Engineering a minibinder against a bacterial N-acetyltransferase

An aspartate sits in a loop just ahead of a helix on our target, a bacterial N-acetyltransferase. Its negatively charged side chain can accept hydrogen bonds or pair with a positive charge. We begin with a 68-residue minibinder that cannot be placed reliably on the target.

Target sequence: MKNGFTISTDKNKLDVDTIHDYLCNRSYWGKGRTIEVVQKSIDHSLCFGVYDENDHFFGFARVVTDYTVFAYLMDLFILEPYRNRGIGKKLVDHIVNDASFTDIRFWRLDTMDAHGLYRKYGFKEPARPERIMEKRKISN

Starting binder: RKLPTLKELQVYFFTYLDKKGKWKLAFYFRFEGKYYRAPFAEVAKRVKRSEKDYIEAKKQALAILEAQ

The two are predicted to dock like this:
Amino acid sequence: MKNGFTISTDKNKLDVDTIHDYLCNRSYWGKGRTIEVVQKSIDHSLCFGVYDENDHFFGFARVVTDYTVFAYLMDLFILEPYRNRGIGKKLVDHIVNDASFTDIRFWRLDTMDAHGLYRKYGFKEPARPERIMEKRKISN
Amino acid sequence: RKLPTLKELQVYFFTYLDKKGKWKLAFYFRFEGKYYRAPFAEVAKRVKRSEKDYIEAKKQALAILEAQ
């Protein structure tokens, strides 16, 4: 197989310490998350781990969902040595086609710089952005 | 060949479960556009990564580059 990797939803295989380090220290979106926060978010999500042919963890994503109406794709990353091989695209493809999500009416995600990746899988800027609101916790 | 100093190196740890069911800690780093990976230790499923571990991994990274 040309890609040489597997995707698994087995949470017992996840490298939680690496996920925490990446999200907290290297991602643009996850700064300040504690290991406890990361673990709790994993516990309440459907999580996807990416493993090479030697079972080395190198990629992650999670989906917050009710499995019937709504899904939010979060925390997708590929570790630096494995980038630029098309794996991020294959991970997104795998997730949006997962059998758990056949009933999902709509998906959302936030991205700063990966719009082109997600457009390939049907994600678009909101048609009605004026209908979307957010509340952010005040930081002190 | 000009080798980096320890301060110039950045190493990143990751863990995995090997085929024998043993948890392993490994690291990777980048030098001159190329990524290197190496084993580091057998570990429990959860492992804290101390400053001493980072220093040791950087020393091993230098040894890998010297052997090139």

All structures and effects on binding are computed rather than measured, each outcome reflecting how favorable a predicted interface looks. Residues belong to the binder unless marked as the target's.

Design 1. If we introduce Y28H/R37K/R49Y, the prediction is looser binding. The mutations fall in strand 2, strand 3 and a loop, respectively. Neither version docks convincingly, so contacts cannot explain the difference, and the starting binder remains the current lead.

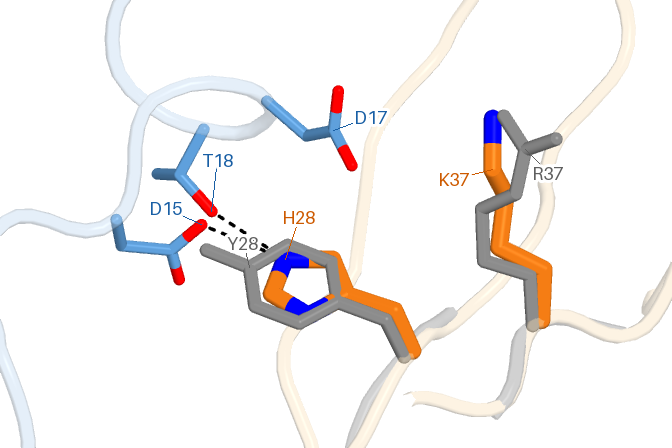
Y28H and R37K near target D15, D17 and T18, with the old binder overlaid on the new pose, old side chains gray, new ones orange and target residues blue. Here and below, any dashes link polar atoms that lie close in one sampled model; a bond that most other predictions lack is treated as absent in the text.

Design 2. For Y12R/Y28R, the predicted effect is reduced binding. Aromatic rings on strands 1 and 2 give way to flexible, positive side chains. Although the site has several acidic residues, the added charge produces no dependable binding mode.

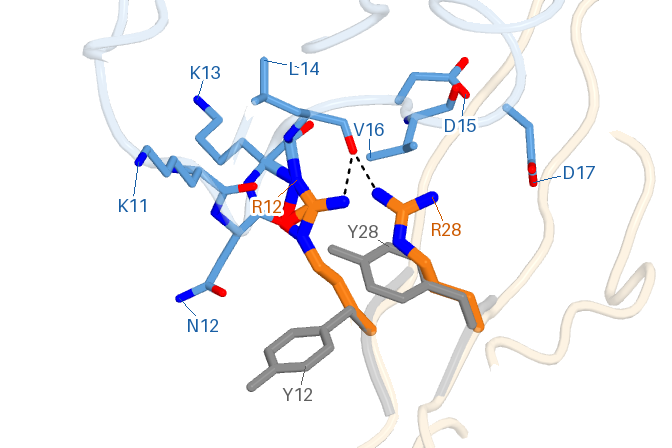
Y12R/Y28R near target residues K11 to D17, with the old binder overlaid on the new pose.

Design 3. With Y28W, the modelled complex seems more loosely bound. The larger ring on strand 2 leaves the binder's placement uncertain, so there are no trustworthy contacts to interpret.

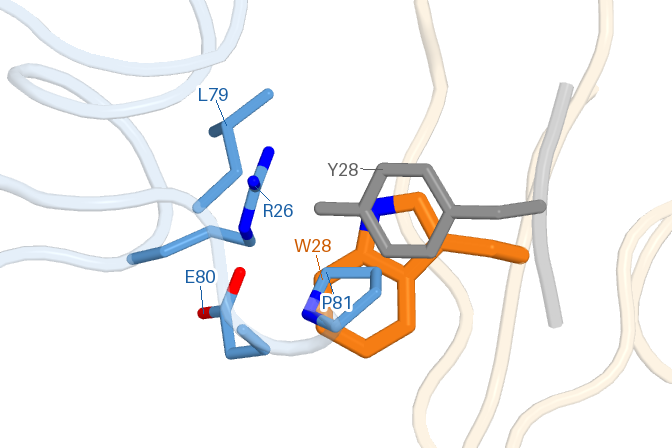
Y28W beside target R26, L79, E80 and P81.

Design 4. If we introduce V47L, we can expect looser binding. This hydrophobic loop side chain grows by one carbon, but the binder still has no settled position and the cause is unclear.

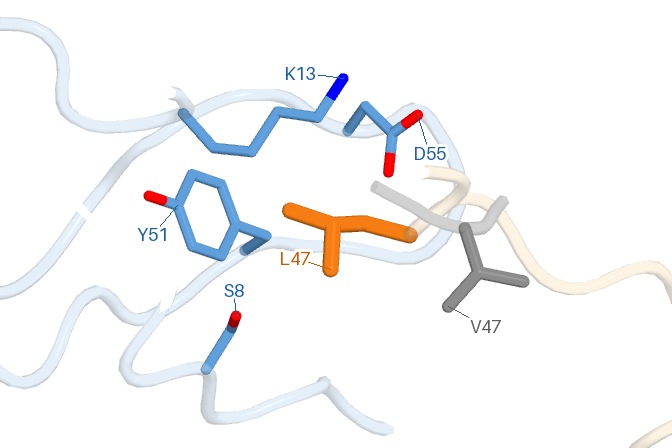
V47L near target S8, K13, Y51 and D55, with the old binder overlaid on the new pose.

Design 5. For T15S, the predicted effect is greatly enhanced binding. The binder now docks in a defined way, with S15 on strand 1 hydrogen bonding to target D15 through both backbone and side chain. Serine keeps threonine's hydroxyl but lacks its methyl group, which may have obstructed this close approach. This design becomes the current lead.

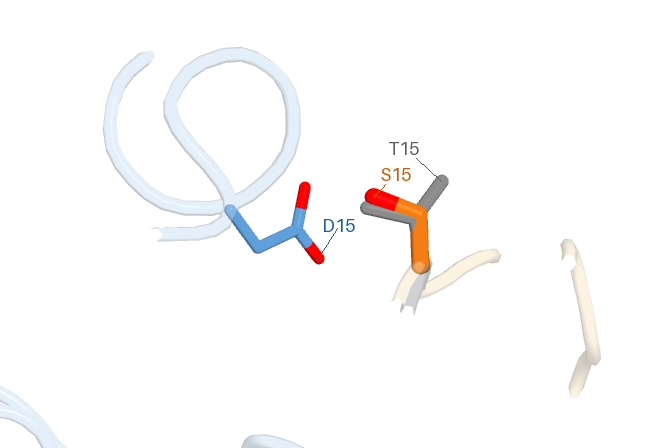
T15S beside target D15.

Design 6. With D18N/R37Y/V47H, the modelled complex seems more tightly bound. On strand 3, position 37 trades a hydrogen bond to target Y82 for packing against target P81, whose ring suits an aromatic partner. Position 18 still grazes target D55, and position 47 keeps its backbone hydrogen bond to target D17, while R46 stops packing on that aspartate. No single mutation can take the credit, and all three are carried forward.

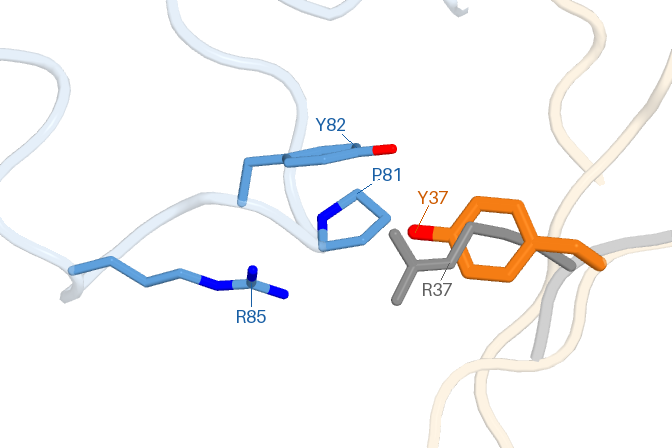
R37Y beside target P81, Y82 and R85.

Design 7. If we introduce Y12D/W23R/K45P, the prediction is much looser binding. In the current lead, Y12 rests against target R26, W23 lies against target K13, and K45 packs on target N12 and hydrogen bonds to its backbone. The variant no longer docks reliably. Lost aromatic packing, repulsion from the target lysine or a loop constrained by proline could each contribute.

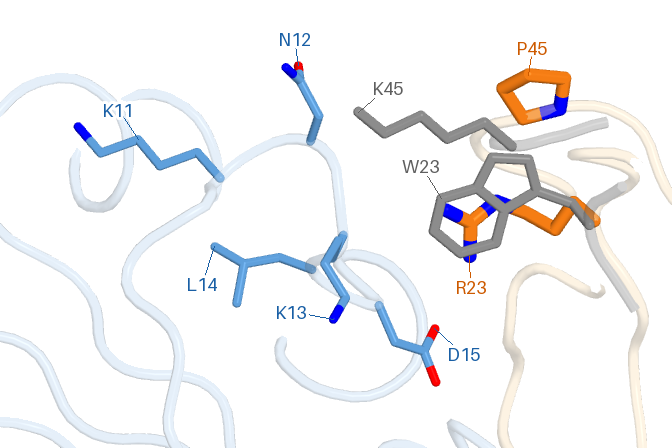
W23R and K45P near target N12 and K13, with the variant overlaid on the earlier pose.

Design 8. For R49V, the predicted effect is sharply reduced binding. This loop arginine forms a salt bridge with target D15, packs against target D17 and hydrogen bonds to target T18. Valine makes no lasting contact, suggesting that this acidic patch needs a long, positively charged partner.

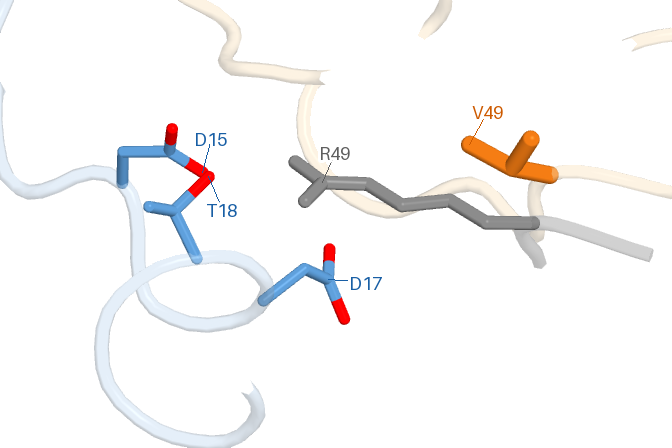
R49V beside target D15, D17 and T18.

Design 9. With F14I/Y28W, the modelled complex seems more tightly bound. I14 packs against target H56, as phenylalanine does. Position 28 gives up hydrogen bonds to target R26 and E80, and its broader ring lies across target E80 as well as P81. The contrast with design 3 may reflect the now established pose or a contribution from F14I. Both mutations join the current lead.

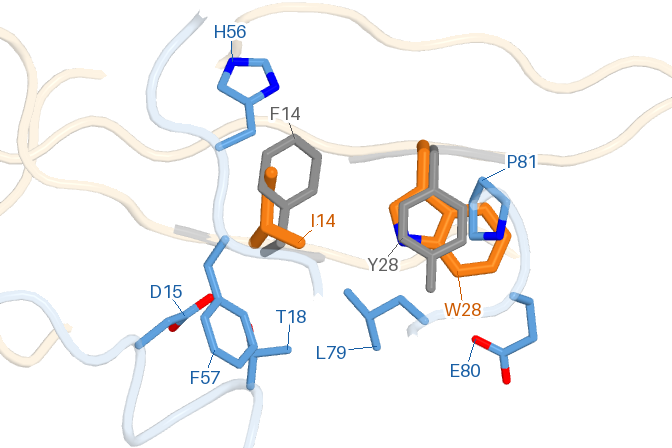
F14I/Y28W among target residues including H56, F57, E80 and P81.

Design 10. If we introduce H47R, we can expect looser binding. Either loop residue only brushes target D17. Elsewhere, Y16 gains a hydrogen bond to target H56 and R46 loses its packing against target I35, a trade that does not clearly explain the decline.

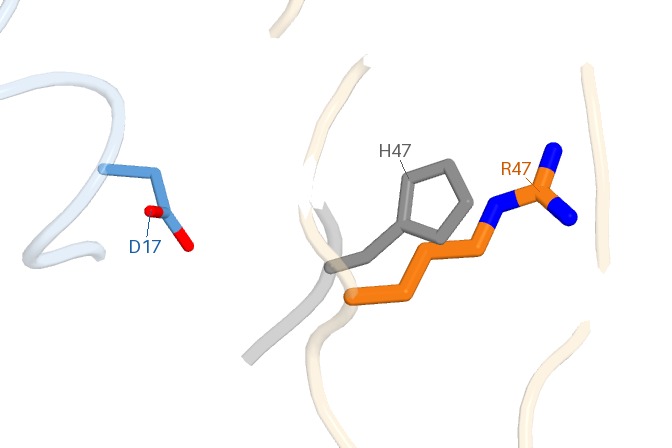
H47R beside target D17.

Design 11. For A38L, the predicted effect on binding is negligible. Neither side chain at this strand 3 position holds a target contact. The shifts at Y16 and R46 seen in design 10 recur, so they are unlikely to explain that earlier loss alone. The current lead keeps alanine.

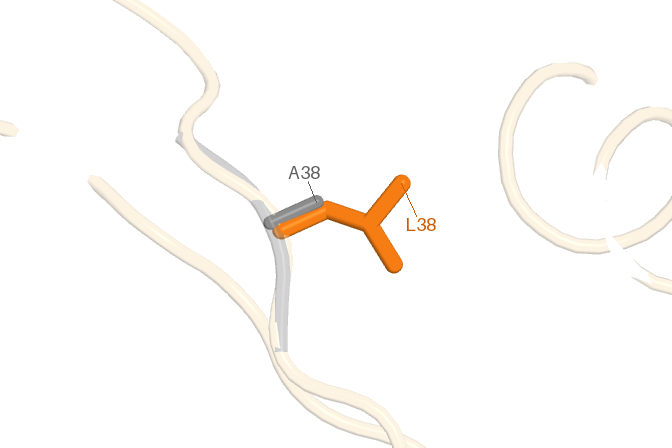
A38L, with no target residue near enough to draw.

Design 12. With Y35N, the modelled complex seems more loosely bound. Tyrosine on strand 3 covers target E80 and P81, whereas the smaller asparagine reaches only the proline. The reduced packing surface is a likely cause.

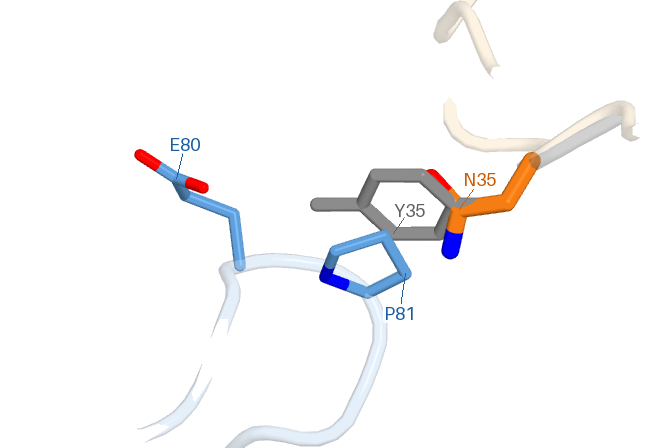
Y35N beside target E80 and P81.

Design 13. If we introduce Y35F/A38L/P39Y, the prediction is steady binding. F35 preserves the packing on target E80 and P81, suggesting that the ring matters more than its hydroxyl. Positions 38 and 39 make no persistent target contact before or after, and the current lead is unchanged.

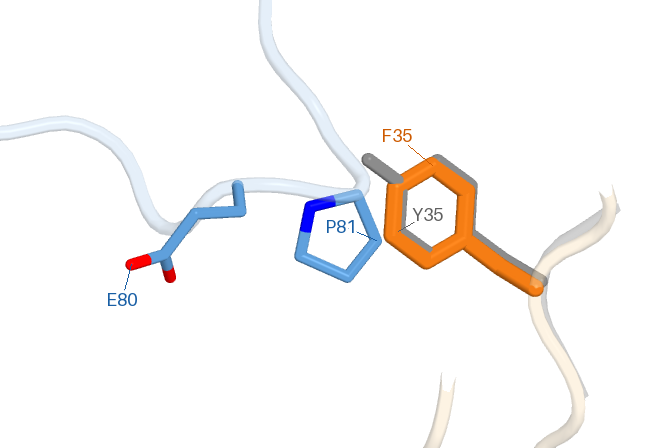
Y35F beside target E80 and P81.

Design 14. For R46N/R49Q, the predicted effect is greatly reduced binding. In the current lead, R46 packs against target V16, D17 and I35 and forms a salt bridge with that aspartate, while R49 pairs with target D15 and contacts target D17 and T18. With shorter, neutral amides, the defined pose disappears. Lost charge pairing is a plausible reason, although the share due to R46 is not isolated.

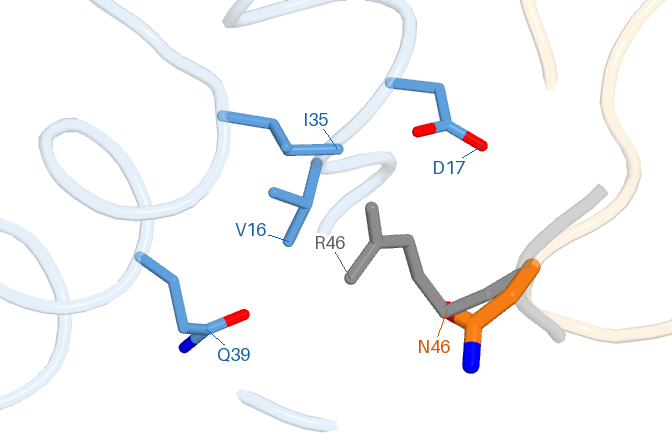
R46N beside target V16, D17, I35 and Q39.

Design 15. With Y35F/P39Y, the modelled complex seems about as tightly bound. Phenylalanine again covers target E80 and P81, and position 39 still has no stable target partner. Omitting A38L makes no evident difference, and neither mutation is retained.

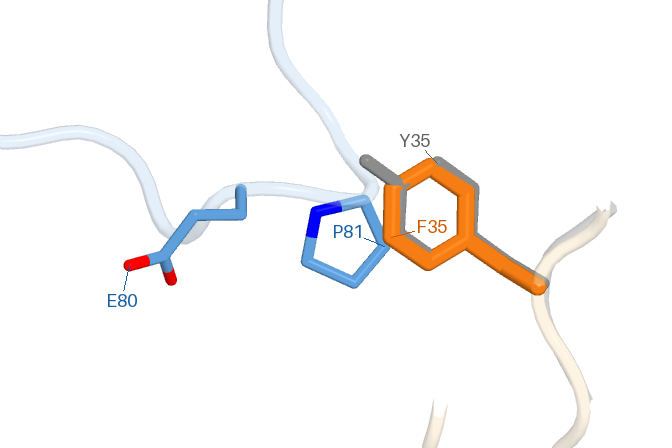
Y35F with target E80 and P81.

Design 16. If we introduce N18L, we can expect much looser binding. The light contact between this strand 1 residue and target D55 disappears, as does the salt bridge from neighboring K19 to the same aspartate. Y16 gains a hydrogen bond to target H56, apparently without compensating. A hydrophobic residue here may unsettle the polar arrangement that positions K19.

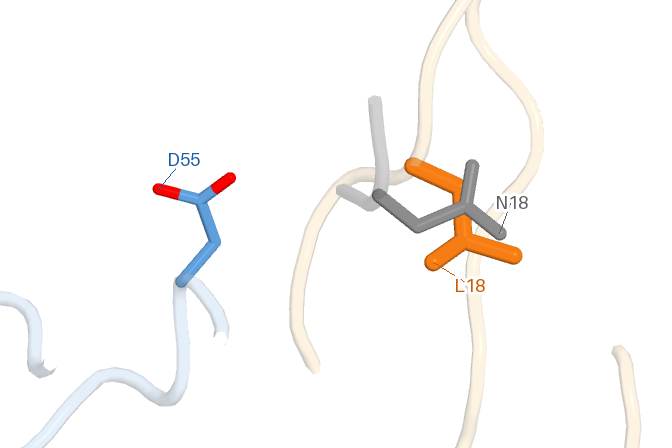
N18L beside target D55.

Design 17. For Y12E/Y16F, the predicted effect is sharply reduced binding. In the current lead, Y12 packs on target R26 and Y16 on target D55 and H56; the variant cannot be placed with confidence. As in design 7, an acid replaces the ring at position 12, which may cost useful packing. Neither design isolates that change, however, and the missing Y16 hydroxyl could also matter.

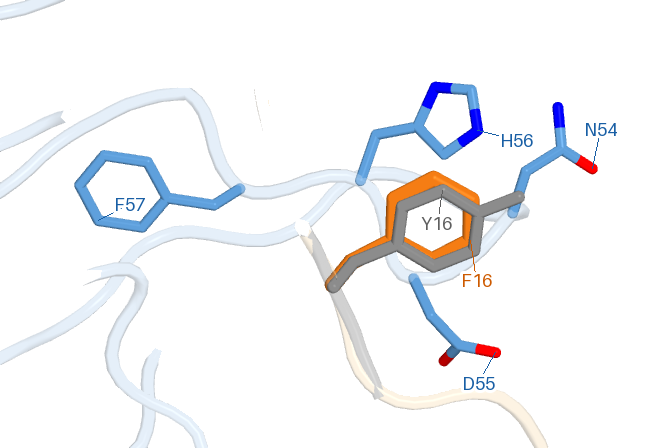
Y16F near target N54, D55, H56 and F57, with the variant overlaid on the earlier pose.

The best design overall is design 9, which carries F14I/T15S/D18N/Y28W/R37Y/V47H. Its interface is confidently modelled, and it is predicted to bind far better than the starting binder.

Final binder: RKLPTLKELQVYFISYLNKKGKWKLAFWFRFEGKYYYAPFAEVAKRHKRSEKDYIEAKKQALAILEAQ

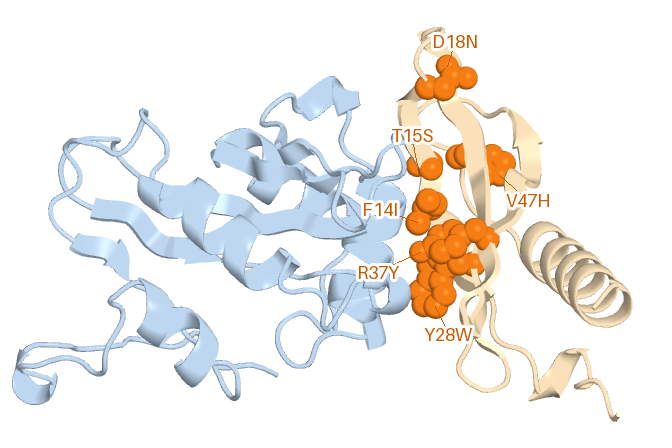
The final complex, with the target pale blue, the binder pale orange and side chains that differ from the start shown as orange spheres.

The predictions favor a binder that meets target D15, D17 and T18 with hydrogen bonds and positive charge. The clearest evidence supports a small serine at position 15 and arginine at 49. In the model, R46 adds a salt bridge to target D17, and F13 makes a backbone hydrogen bond to target T18. Near target D55, the favored arrangement is a polar residue at 18 beside K19.

Around target E80, P81 and Y82, the predictions favor aromatic rings at 28, 35 and 37. Tyrosine or phenylalanine serves at 35, while W28 and Y37 appear beneficial only in combinations. Y12, I14, Y16, W23 and K45 supply further packing, though their individual contributions are unresolved.

The predictions argue against threonine at 15, leucine at 18, asparagine at 35, arginine at 47 and shorter, neutral residues at 49, as well as the combinations that place an acid at 12. The larger side chains tried at 38 and 39 offer no computed gain.